# Reviewing a helical minibinder for a TetR family regulator

A phenylalanine near the target's C-terminus marks one end of this binding site, which runs past exposed backbone to a pair of neighbouring arginines. The target is a TetR family transcriptional regulator from Acidimicrobiaceae, and the binder is a 63-residue miniprotein that meets it with two helices. All structures here, and all gains and losses in binding, are computed rather than measured.

Target sequence: MGRPKVAILSTVGIVKAAIEILDREGEDEFTLSRVADRLGVKTSSLYNHIRSKDELVELIREVVVEPIDTEAFRRLPWDEAMLVWARSYRSAFAAHPNSIKLLSTRAIRAPIVLQMYEQEVSSMVGAGWPVEDCVPVINAIENFILGSALDLVAPTVMIDTDGRSDEVPLLTKAVKRDDGKRADGAFEIGLTALIDGFRMRLRSFVDSFDDRS

Starting binder: DEIEIMEIVIEDELKNIEETIEEIEEAGDDDEKKKIYKKALKYHKKQLKNNLKRFKKLKKRSQ

Predicted starting complex, target first:
């Protein structure tokens, strides 16, 4: 049975091929020539659809972050929304762990993604956050989320005391064999602590505003 | 600066109230979705009230 002609090249097809390269082969293999090779086209043909590698990265960002529940900030208080948002954010990046470095080390320019941040900031300032504190708080939580997403693809046993239990008896007791839940447990403990700390910080700002004459 | 930020916040809260009402109307027979957005509506109304009070304080302080 003969093969059909190569499908018409599209921006969606280019983005999908790029994500497949990232997921299977890692960031070091992500180049425009590699994307073109996977699609069976010349690299120059990609430029009919994208203006640069940077534009392709922003399109990849849109796909990777699309499952993140930013709408939680419309339906929940800022702190409850952050819990829902953080869990969805972690899941979105855990599905594409090889995209984390690529997306976290390049400036965010995609308008759809900037609107997601606008929703987050709007919720926070509406709750009484000074506008200048919103992005640092969001970034702090994001840095924690991304570390936790990487932890999900880390080995089940990260701290291996096998054969050395007598040398590190307290560590051995502290390490639990329920390592299938280790990353989730660490994430929830850390997320809860971060949100509790930020609740206290917001209360301080609100109290200071009320005390000004 | 603070006054301009509060104007944007109040406009966003009014938009959130409008959109939340639309979500309740669009939910139809989905009782769980209605419950979620009715709670959100109560929250947005309370937050609007608080921010209108803050806005009045800011305007008074700037006079």
């Amino acid at each position: 049975m003969g093969r059909p002609k190569v499908a018409i090249l599209s921006t969606v097809g280019i983005v999908k091929a790029a994500i497949e390269i990232l997921d299977r082969e890692g960031e070091d293999e992500f180049t425009l020539s590699r994307v073109a090779d996977r699609l069976g086209v010349k690299t120059s043909s990609l430029y009919n659809h994208i203006r640069s590698k940077d534009e392709l990265v922003e399109l990849i960002r849109e796909v990777v972050v699309e499952p993140i529940d930013t709408e939680a900030f419309r339906r929940l208080p800022w702190d409850e929304a952050m819990l829902v948002w953080a869990r969805s954010y972690r899941s979105a990046f855990a599905a594409h762990p090889n995209s984390i470095k690529l997306l976290s080390t390049r400036a965010i320019r995609a308008p759809i993604v900037l609107q997601m941040y606008e929703q987050e900031v709007s919720s926070m300032v509406g709750a009484g956050w000074p506008v200048e504190d919103c992005v640092p708080v969001i970034n702090a939580i994001e840095n924690f989320i991304l570390g936790s997403a990487l932890d999900l693809v880390a080995p089940t046993v990260m701290i291996d005391t096998d054969g050395r239990s007598d040398e590190v008896p307290l560590l051995t007791k502290a390490v639990k064999r329920d390592d299938g839940k280790r990353a989730d447990g660490a994430f929830e403990i850390g997320l809860t602590a971060l949100i509790d700390g930020f609740r206290m910080r917001l209360r301080s700002f609100v109290d200071s505003f009320d005390d000004r004459s | 600066d603070e006054i301009e930020i509060m104007e944007i916040v109040i406009e966003d809260e009014l938009k959130n109230i409008e959109e939340t009402i639309e979500e309740i109307e669009e939910a139809g027979d989905d009782d769980e979705k209605k419950k979620i957005y009715k709670k959100a509506l109560k929250y947005h109304k309370k937050q609007l009230k608080n921010n209108l009070k803050r806005f009045k304080k800011l305007k008074k302080r700037s006079q």

Mutations always refer to the binder. Each design is built on and compared with the working design, the best so far, which is initially the starting binder.

## 1. E13L, A40H and L58Y

Glu13, in the binder's first helix, grazes target Gly126. In the second helix, Ala40 rests against target Arg75 and Leu58 against target Phe209.

The thing to know about this trio is that it weakens the predicted interaction. His40 reaches target Leu76 as well as Arg75, but Leu13 and Tyr58 make no lasting contact, and binder Glu2 loses its salt bridge to target Arg212. These losses may outweigh the histidine's added reach.

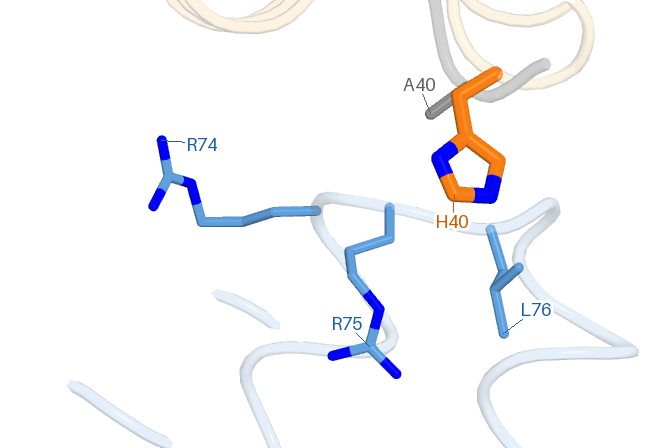
A40H beside target Arg74, Arg75 and Leu76, with the old side chain gray, the new one orange and target residues blue. In every panel, a dashed line is a polar contact in that particular model; the text goes by what most predictions agree on, which may be fewer bonds.

## 2. Y43F and R54Q

Binder Tyr43 lies against target loop residues Leu76 and Pro77, while binder Arg54 leans on target Phe209.

This form of the binder is predicted to grip far less tightly, and it has no reliable placement on the target. Either the missing tyrosine hydroxyl or the loss of arginine's long, charged side chain could be responsible.

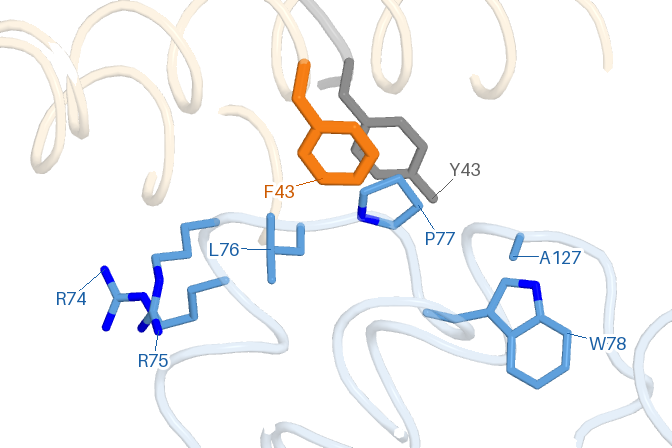
Y43F with target residues Arg74 to Trp78 and Ala127.

## 3. Y43M

Here the tyrosine covering target Leu76 and Pro77 is replaced on its own.

Versus the working design, Y43M is expected to bind far worse, and its pose is uncertain. Methionine is hydrophobic but flexible, which suggests that this loop needs something more specific, such as tyrosine's broad, rigid ring.

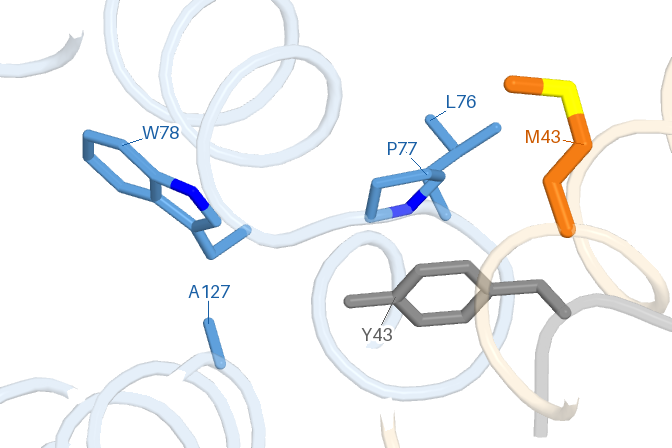
Y43M near target Leu76, Pro77, Trp78 and Ala127.

## 4. E13N, T20I and A40V

Binder Glu13 and Thr20 brush target Gly126 and Arg74 respectively, and Ala40 sits against target Arg75.

The computed verdict on this set is reduced affinity. Val40 keeps the contact with Arg75, while Asn13 and Ile20 do not engage the target. Binder Asp12 no longer lies near the like charge of target Glu118, which ought to help, so the contacts explain the decline poorly.

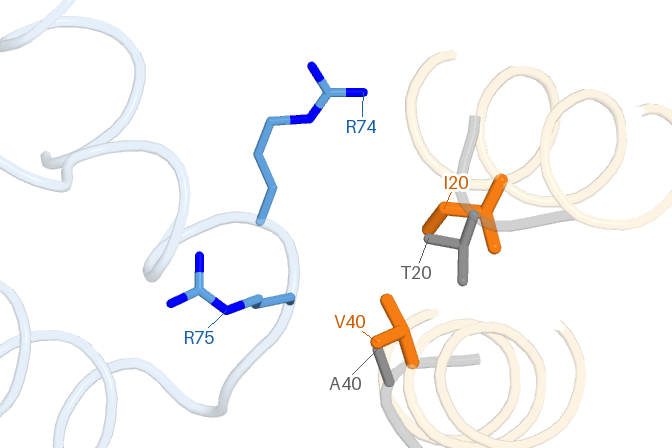
A40V and T20I beside target Arg74 and Arg75.

## 5. E13K and I36P

Both original residues are peripheral: binder Glu13 skims target Gly126, and Ile36 skims target Arg75.

Together these mutations greatly weaken the modelled interaction, leaving no trustworthy pose. Proline lacks the backbone NH that a helix needs and may distort the second helix, although the charge reversal at position 13 could also contribute.

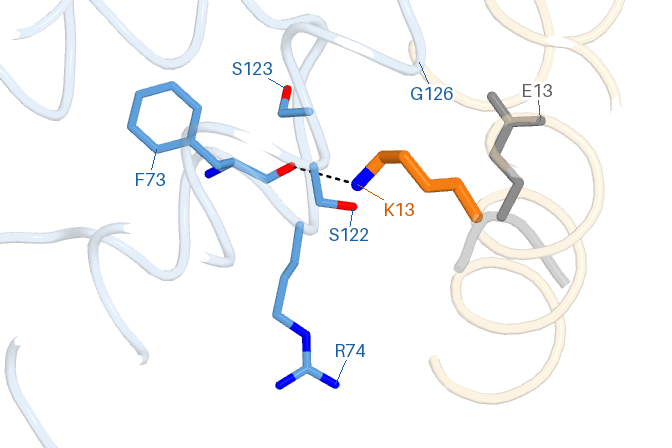
E13K among target Phe73, Arg74, Ser122, Ser123 and Gly126.

## 6. Y37K and R61Q

Binder Tyr37 contacts target Arg75. Binder Arg61 hydrogen-bonds to the backbone of target Phe209 and Arg212 and lies against Arg212 and Ser213, despite sharing Arg212's charge.

The resulting binder has a much looser predicted grip and cannot be placed with confidence. Lys37 would bring positive charge toward Arg75, and Gln61 would offer the target's tail less surface. Either might account for the drop.

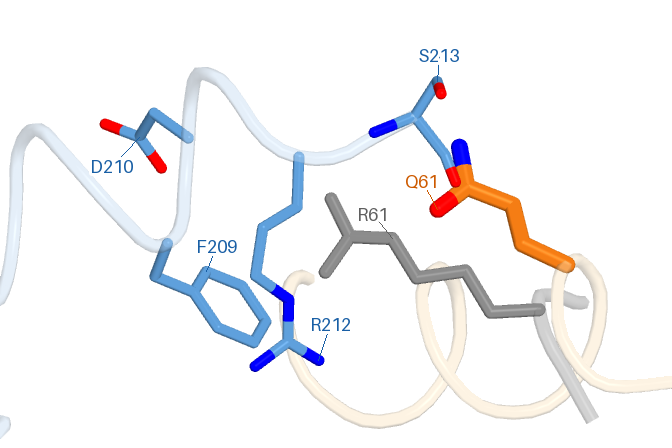
R61Q laid onto the earlier design's pose, with target Phe209, Asp210, Arg212 and Ser213.

## 7. Q47F, R54T and K57N

Binder Gln47 sits against target Gly126. Binder Arg54 and Lys57 both touch target Phe209, and Lys57 forms a salt bridge with target Asp210.

Against the working design, this combination is predicted to bind far worse, with no dependable bound structure. Shortening two side chains probably uncovers Phe209, and Phe47 may be too bulky for the backbone it faces.

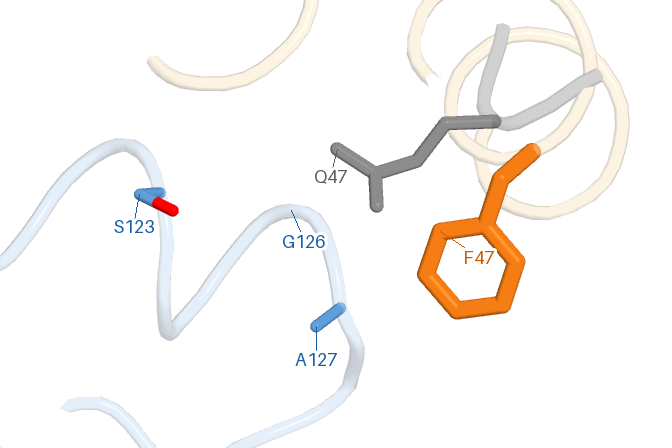
Q47F laid onto the earlier design's pose, near target Ser123, Gly126 and Ala127.

## 8. E19K

Glu19, in the binder's first helix, forms a salt bridge with target Arg74.

E19K is computed to be strongly affinity-reducing, and no clear binding mode emerges. The likely cause is that lysine turns an attraction to Arg74 into a repulsion.

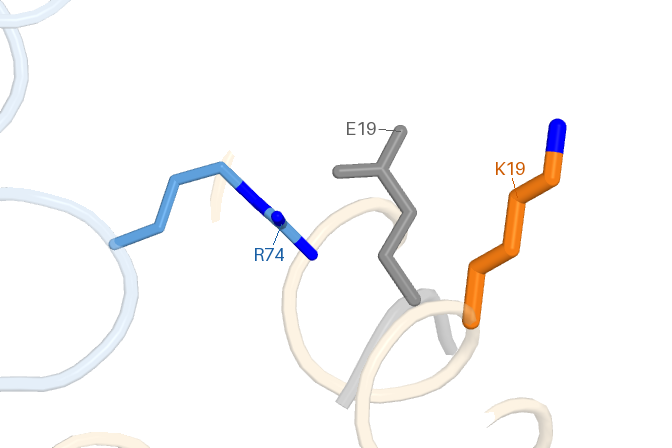
E19K laid onto the earlier design's pose, beside target Arg74.

## 9. E23F and Y43I

Binder Glu23 has no regular partner on the target, whereas Tyr43 covers target Leu76 and Pro77.

This pair sharply weakens the predicted interaction and leaves the pose unresolved. Given the result with methionine, losing Tyr43 is the likelier cause, though Phe23 is not tested separately.

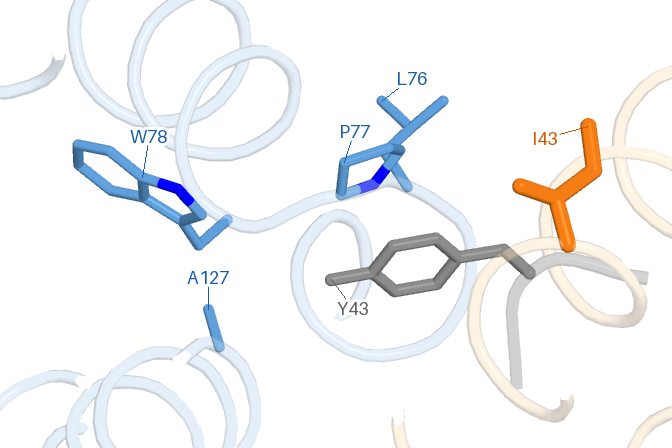
Y43I laid onto the earlier design's pose, with target Leu76, Pro77, Trp78 and Ala127.

## 10. E19S

Serine replaces the binder glutamate that pairs with target Arg74.

The E19S form is expected to hold the target far less tightly, and its position is ill defined. A small polar side chain presumably offers Arg74 neither an opposite charge nor much surface to rest on.

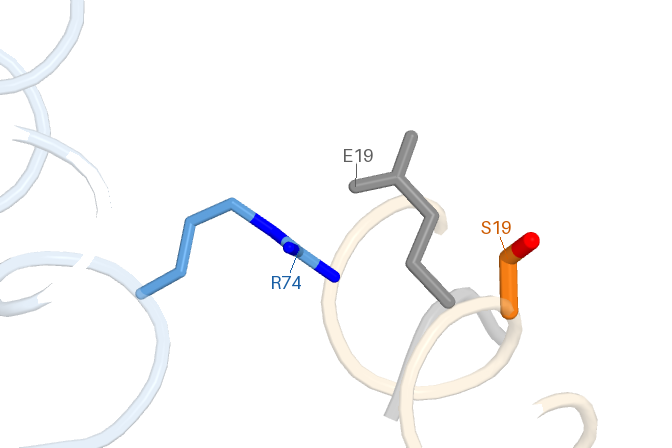
E19S laid onto the earlier design's pose, next to target Arg74.

## 11. E19I

Isoleucine replaces the same glutamate, the salt-bridge partner of target Arg74.

Versus the working design, E19I is predicted to bind better, and it is carried forward. Ile19 touches Arg74 only lightly, but binder Asn16 now settles against that arginine and binder Glu23 takes over the salt bridge. A nonpolar neighbour may help position Arg74 for these partners. The original charge pair is apparently replaceable.

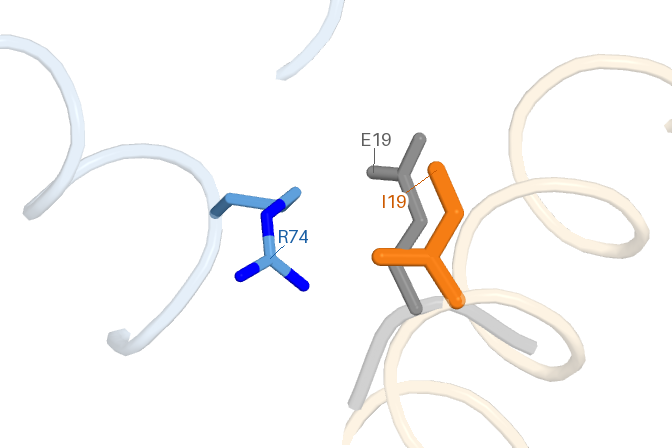
E19I beside target Arg74.

## 12. Y37F, H44N and R61W

In the new working design, binder Tyr37 has no stable target contact, and His44 hydrogen-bonds to the backbone of target Arg74. Binder Arg61 still lies along the target's tail, close to the like charge of Arg212.

The set is computed to enhance affinity, and all three mutations join the working design. Phe37 meets target Arg75, and Asn44 preserves the backbone hydrogen bond. Trp61 spreads across target Phe209, Arg212 and Ser213 and hydrogen-bonds to the Ser213 backbone. Binder Tyr43 and Asn51 also gain packing with target Arg75 and Gly126 respectively.

Trading a repulsive charge for a broad ring is a plausible benefit, but no single mutation can be credited.

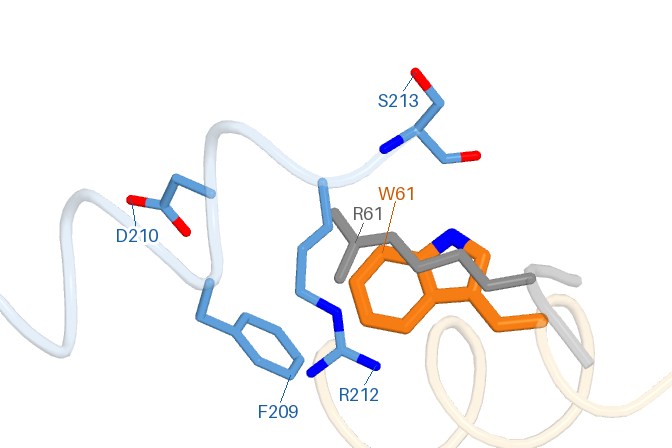
R61W with target Phe209, Asp210, Arg212 and Ser213.

## 13. E13I and I19F

Binder Glu13 grazes target Gly126, and Ile19 now rests against target Arg74.

These mutations strengthen the modelled interaction, and both enter the working design. Phe19 contacts target Glu71 as well as Arg74, and binder Asn16 gains a hydrogen bond to Arg74, although the Glu23 salt bridge disappears. An aromatic face suits arginine's flat, charged end, which may explain the gain. Ile13 makes no persistent contact but could help indirectly.

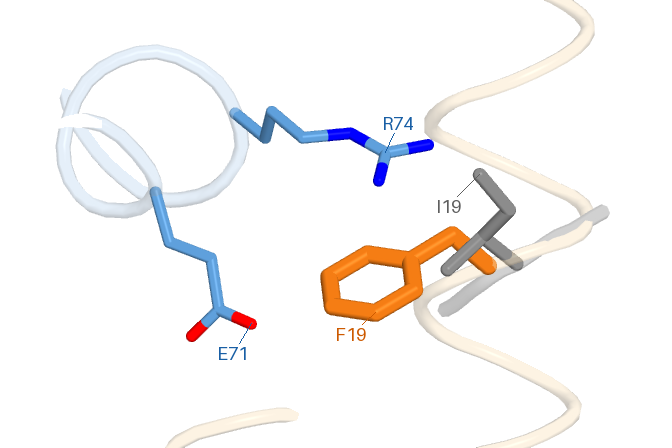
I19F beside target Glu71 and Arg74.

## 14. R54H

In the working design, binder Arg54 both touches target Phe209 and hydrogen-bonds to the backbone of target Val125.

The R54H form has a weaker predicted grip. His54 keeps the Phe209 contact but loses the hydrogen bond, probably because it is too short to serve both partners.

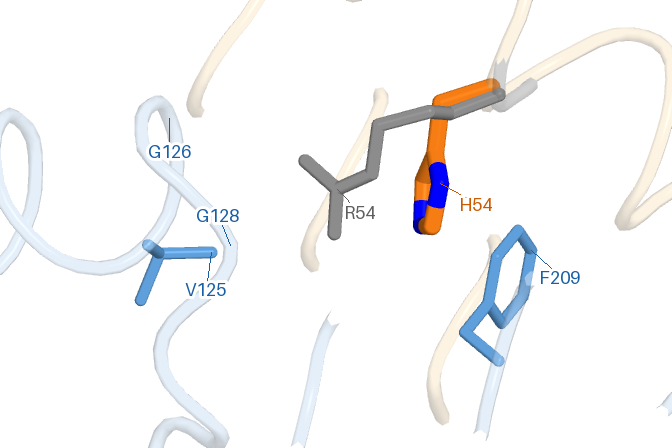
R54H among target Val125, Gly126, Gly128 and Phe209.

## 15. I5L and R54E

Binder Ile5 lies against target Val131, while Arg54 links target Val125 and Phe209.

Compared with the working design, this pair is expected to bind far worse. Leu5 retains its partner, but Glu54 disengages. Binder Glu2, Phe37 and Lys57 also lose their contacts with target Arg212, Arg75 and Phe209 respectively. Glutamate cannot donate a hydrogen bond to a backbone carbonyl, making it the likelier culprit.

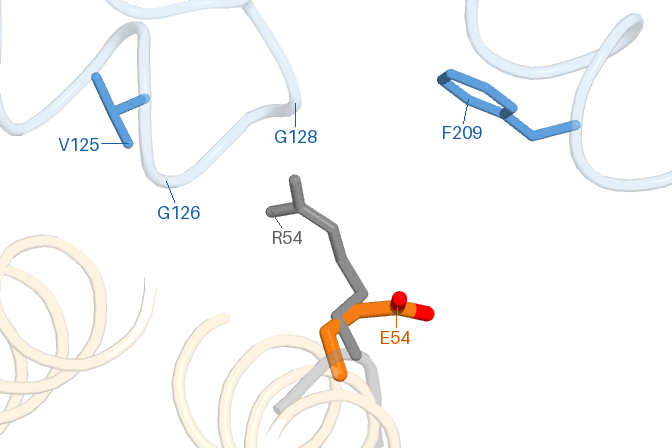
R54E with target Val125, Gly126, Gly128 and Phe209.

## 16. D12L, F19L and N44T

Binder Asp12 hydrogen-bonds to target Ser122, close to the like charge of target Glu118. Binder Phe19 covers target Glu71 and Arg74, and Asn44 bonds to the Arg74 backbone.

The prediction for this set is a large loss of affinity. Leu12 and Leu19 only brush Ser122 and Arg74, Thr44 loses touch, and contacts from binder Ile5, Asn16 and Phe37 fall away. Giving up the hydrogen bonds and the ring together seems to cost more than removing the charge clash saves.

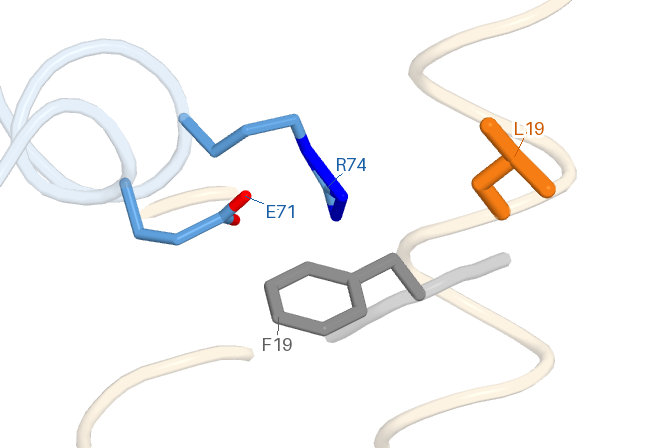
F19L beside target Glu71 and Arg74.

## 17. V9A, F37M and L58Y

Binder Val9, Phe37 and Leu58 rest against target Val125, Arg75 and Phe209 respectively.

The three mutations weaken the predicted interaction. Ala9 and Met37 make only glancing contact, while Tyr58 stays against Phe209. Binder Lys57 gains a hydrogen bond to the backbone of target Asp210, but the Glu2 salt bridge and Phe19's contact with target Glu71 are lost. Thinner packing at positions 9 and 37 is a reasonable explanation.

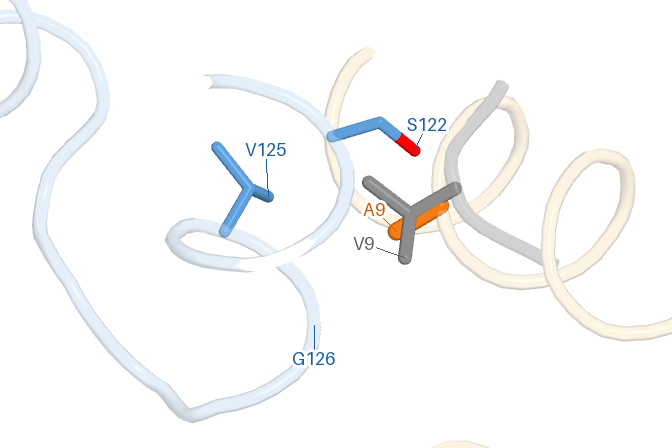
V9A near target Ser122, Val125 and Gly126.

## The best design

Design 13 is the best overall, differing from the start by E13I, E19F, Y37F, H44N and R61W. It is predicted to bind far better than the starting binder, with a confidently modelled interface.

Final binder: DEIEIMEIVIEDILKNIEFTIEEIEEAGDDDEKKKIFKKALKYNKKQLKNNLKRFKKLKKWSQ

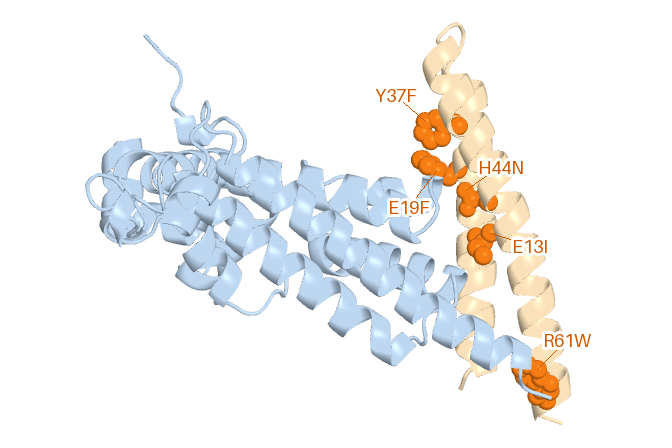
The whole final complex, with the target pale blue, the binder pale orange and the side chains that differ from the start as orange spheres.

## What the target wants

The predictions favor aromatic side chains at both ends of the site. Binder Phe19, Phe37 and Tyr43 cover the target's Glu71 and Arg74 to Pro77, while Trp61 covers its Phe209, Arg212 and Ser213, with Lys57 and Leu58 also lying against Phe209. The support for Phe19, Phe37 and Trp61 comes from combined mutations.

Between these ends, the models favor polar side chains that can hydrogen-bond. Binder Asn44, Gln47, Asn51 and Arg54 reach the backbone of target Arg74, Gly126 and Val125, and Asp12 and Asn16 bond to target Ser122 and Arg74. Hydrophobic binder Ile5 and Val9 meet target Val131 and Val125, and Glu2 pairs with target Arg212.

The clearest predicted penalties come from lysine or serine at binder position 19, methionine at 43 and histidine at 54, each tested alone. Every design that replaces Tyr43 or Arg54 fares worse, so both are worth keeping. Combined mutations also argue, less directly, against proline within the second helix and against shrinking the side chains around target Phe209.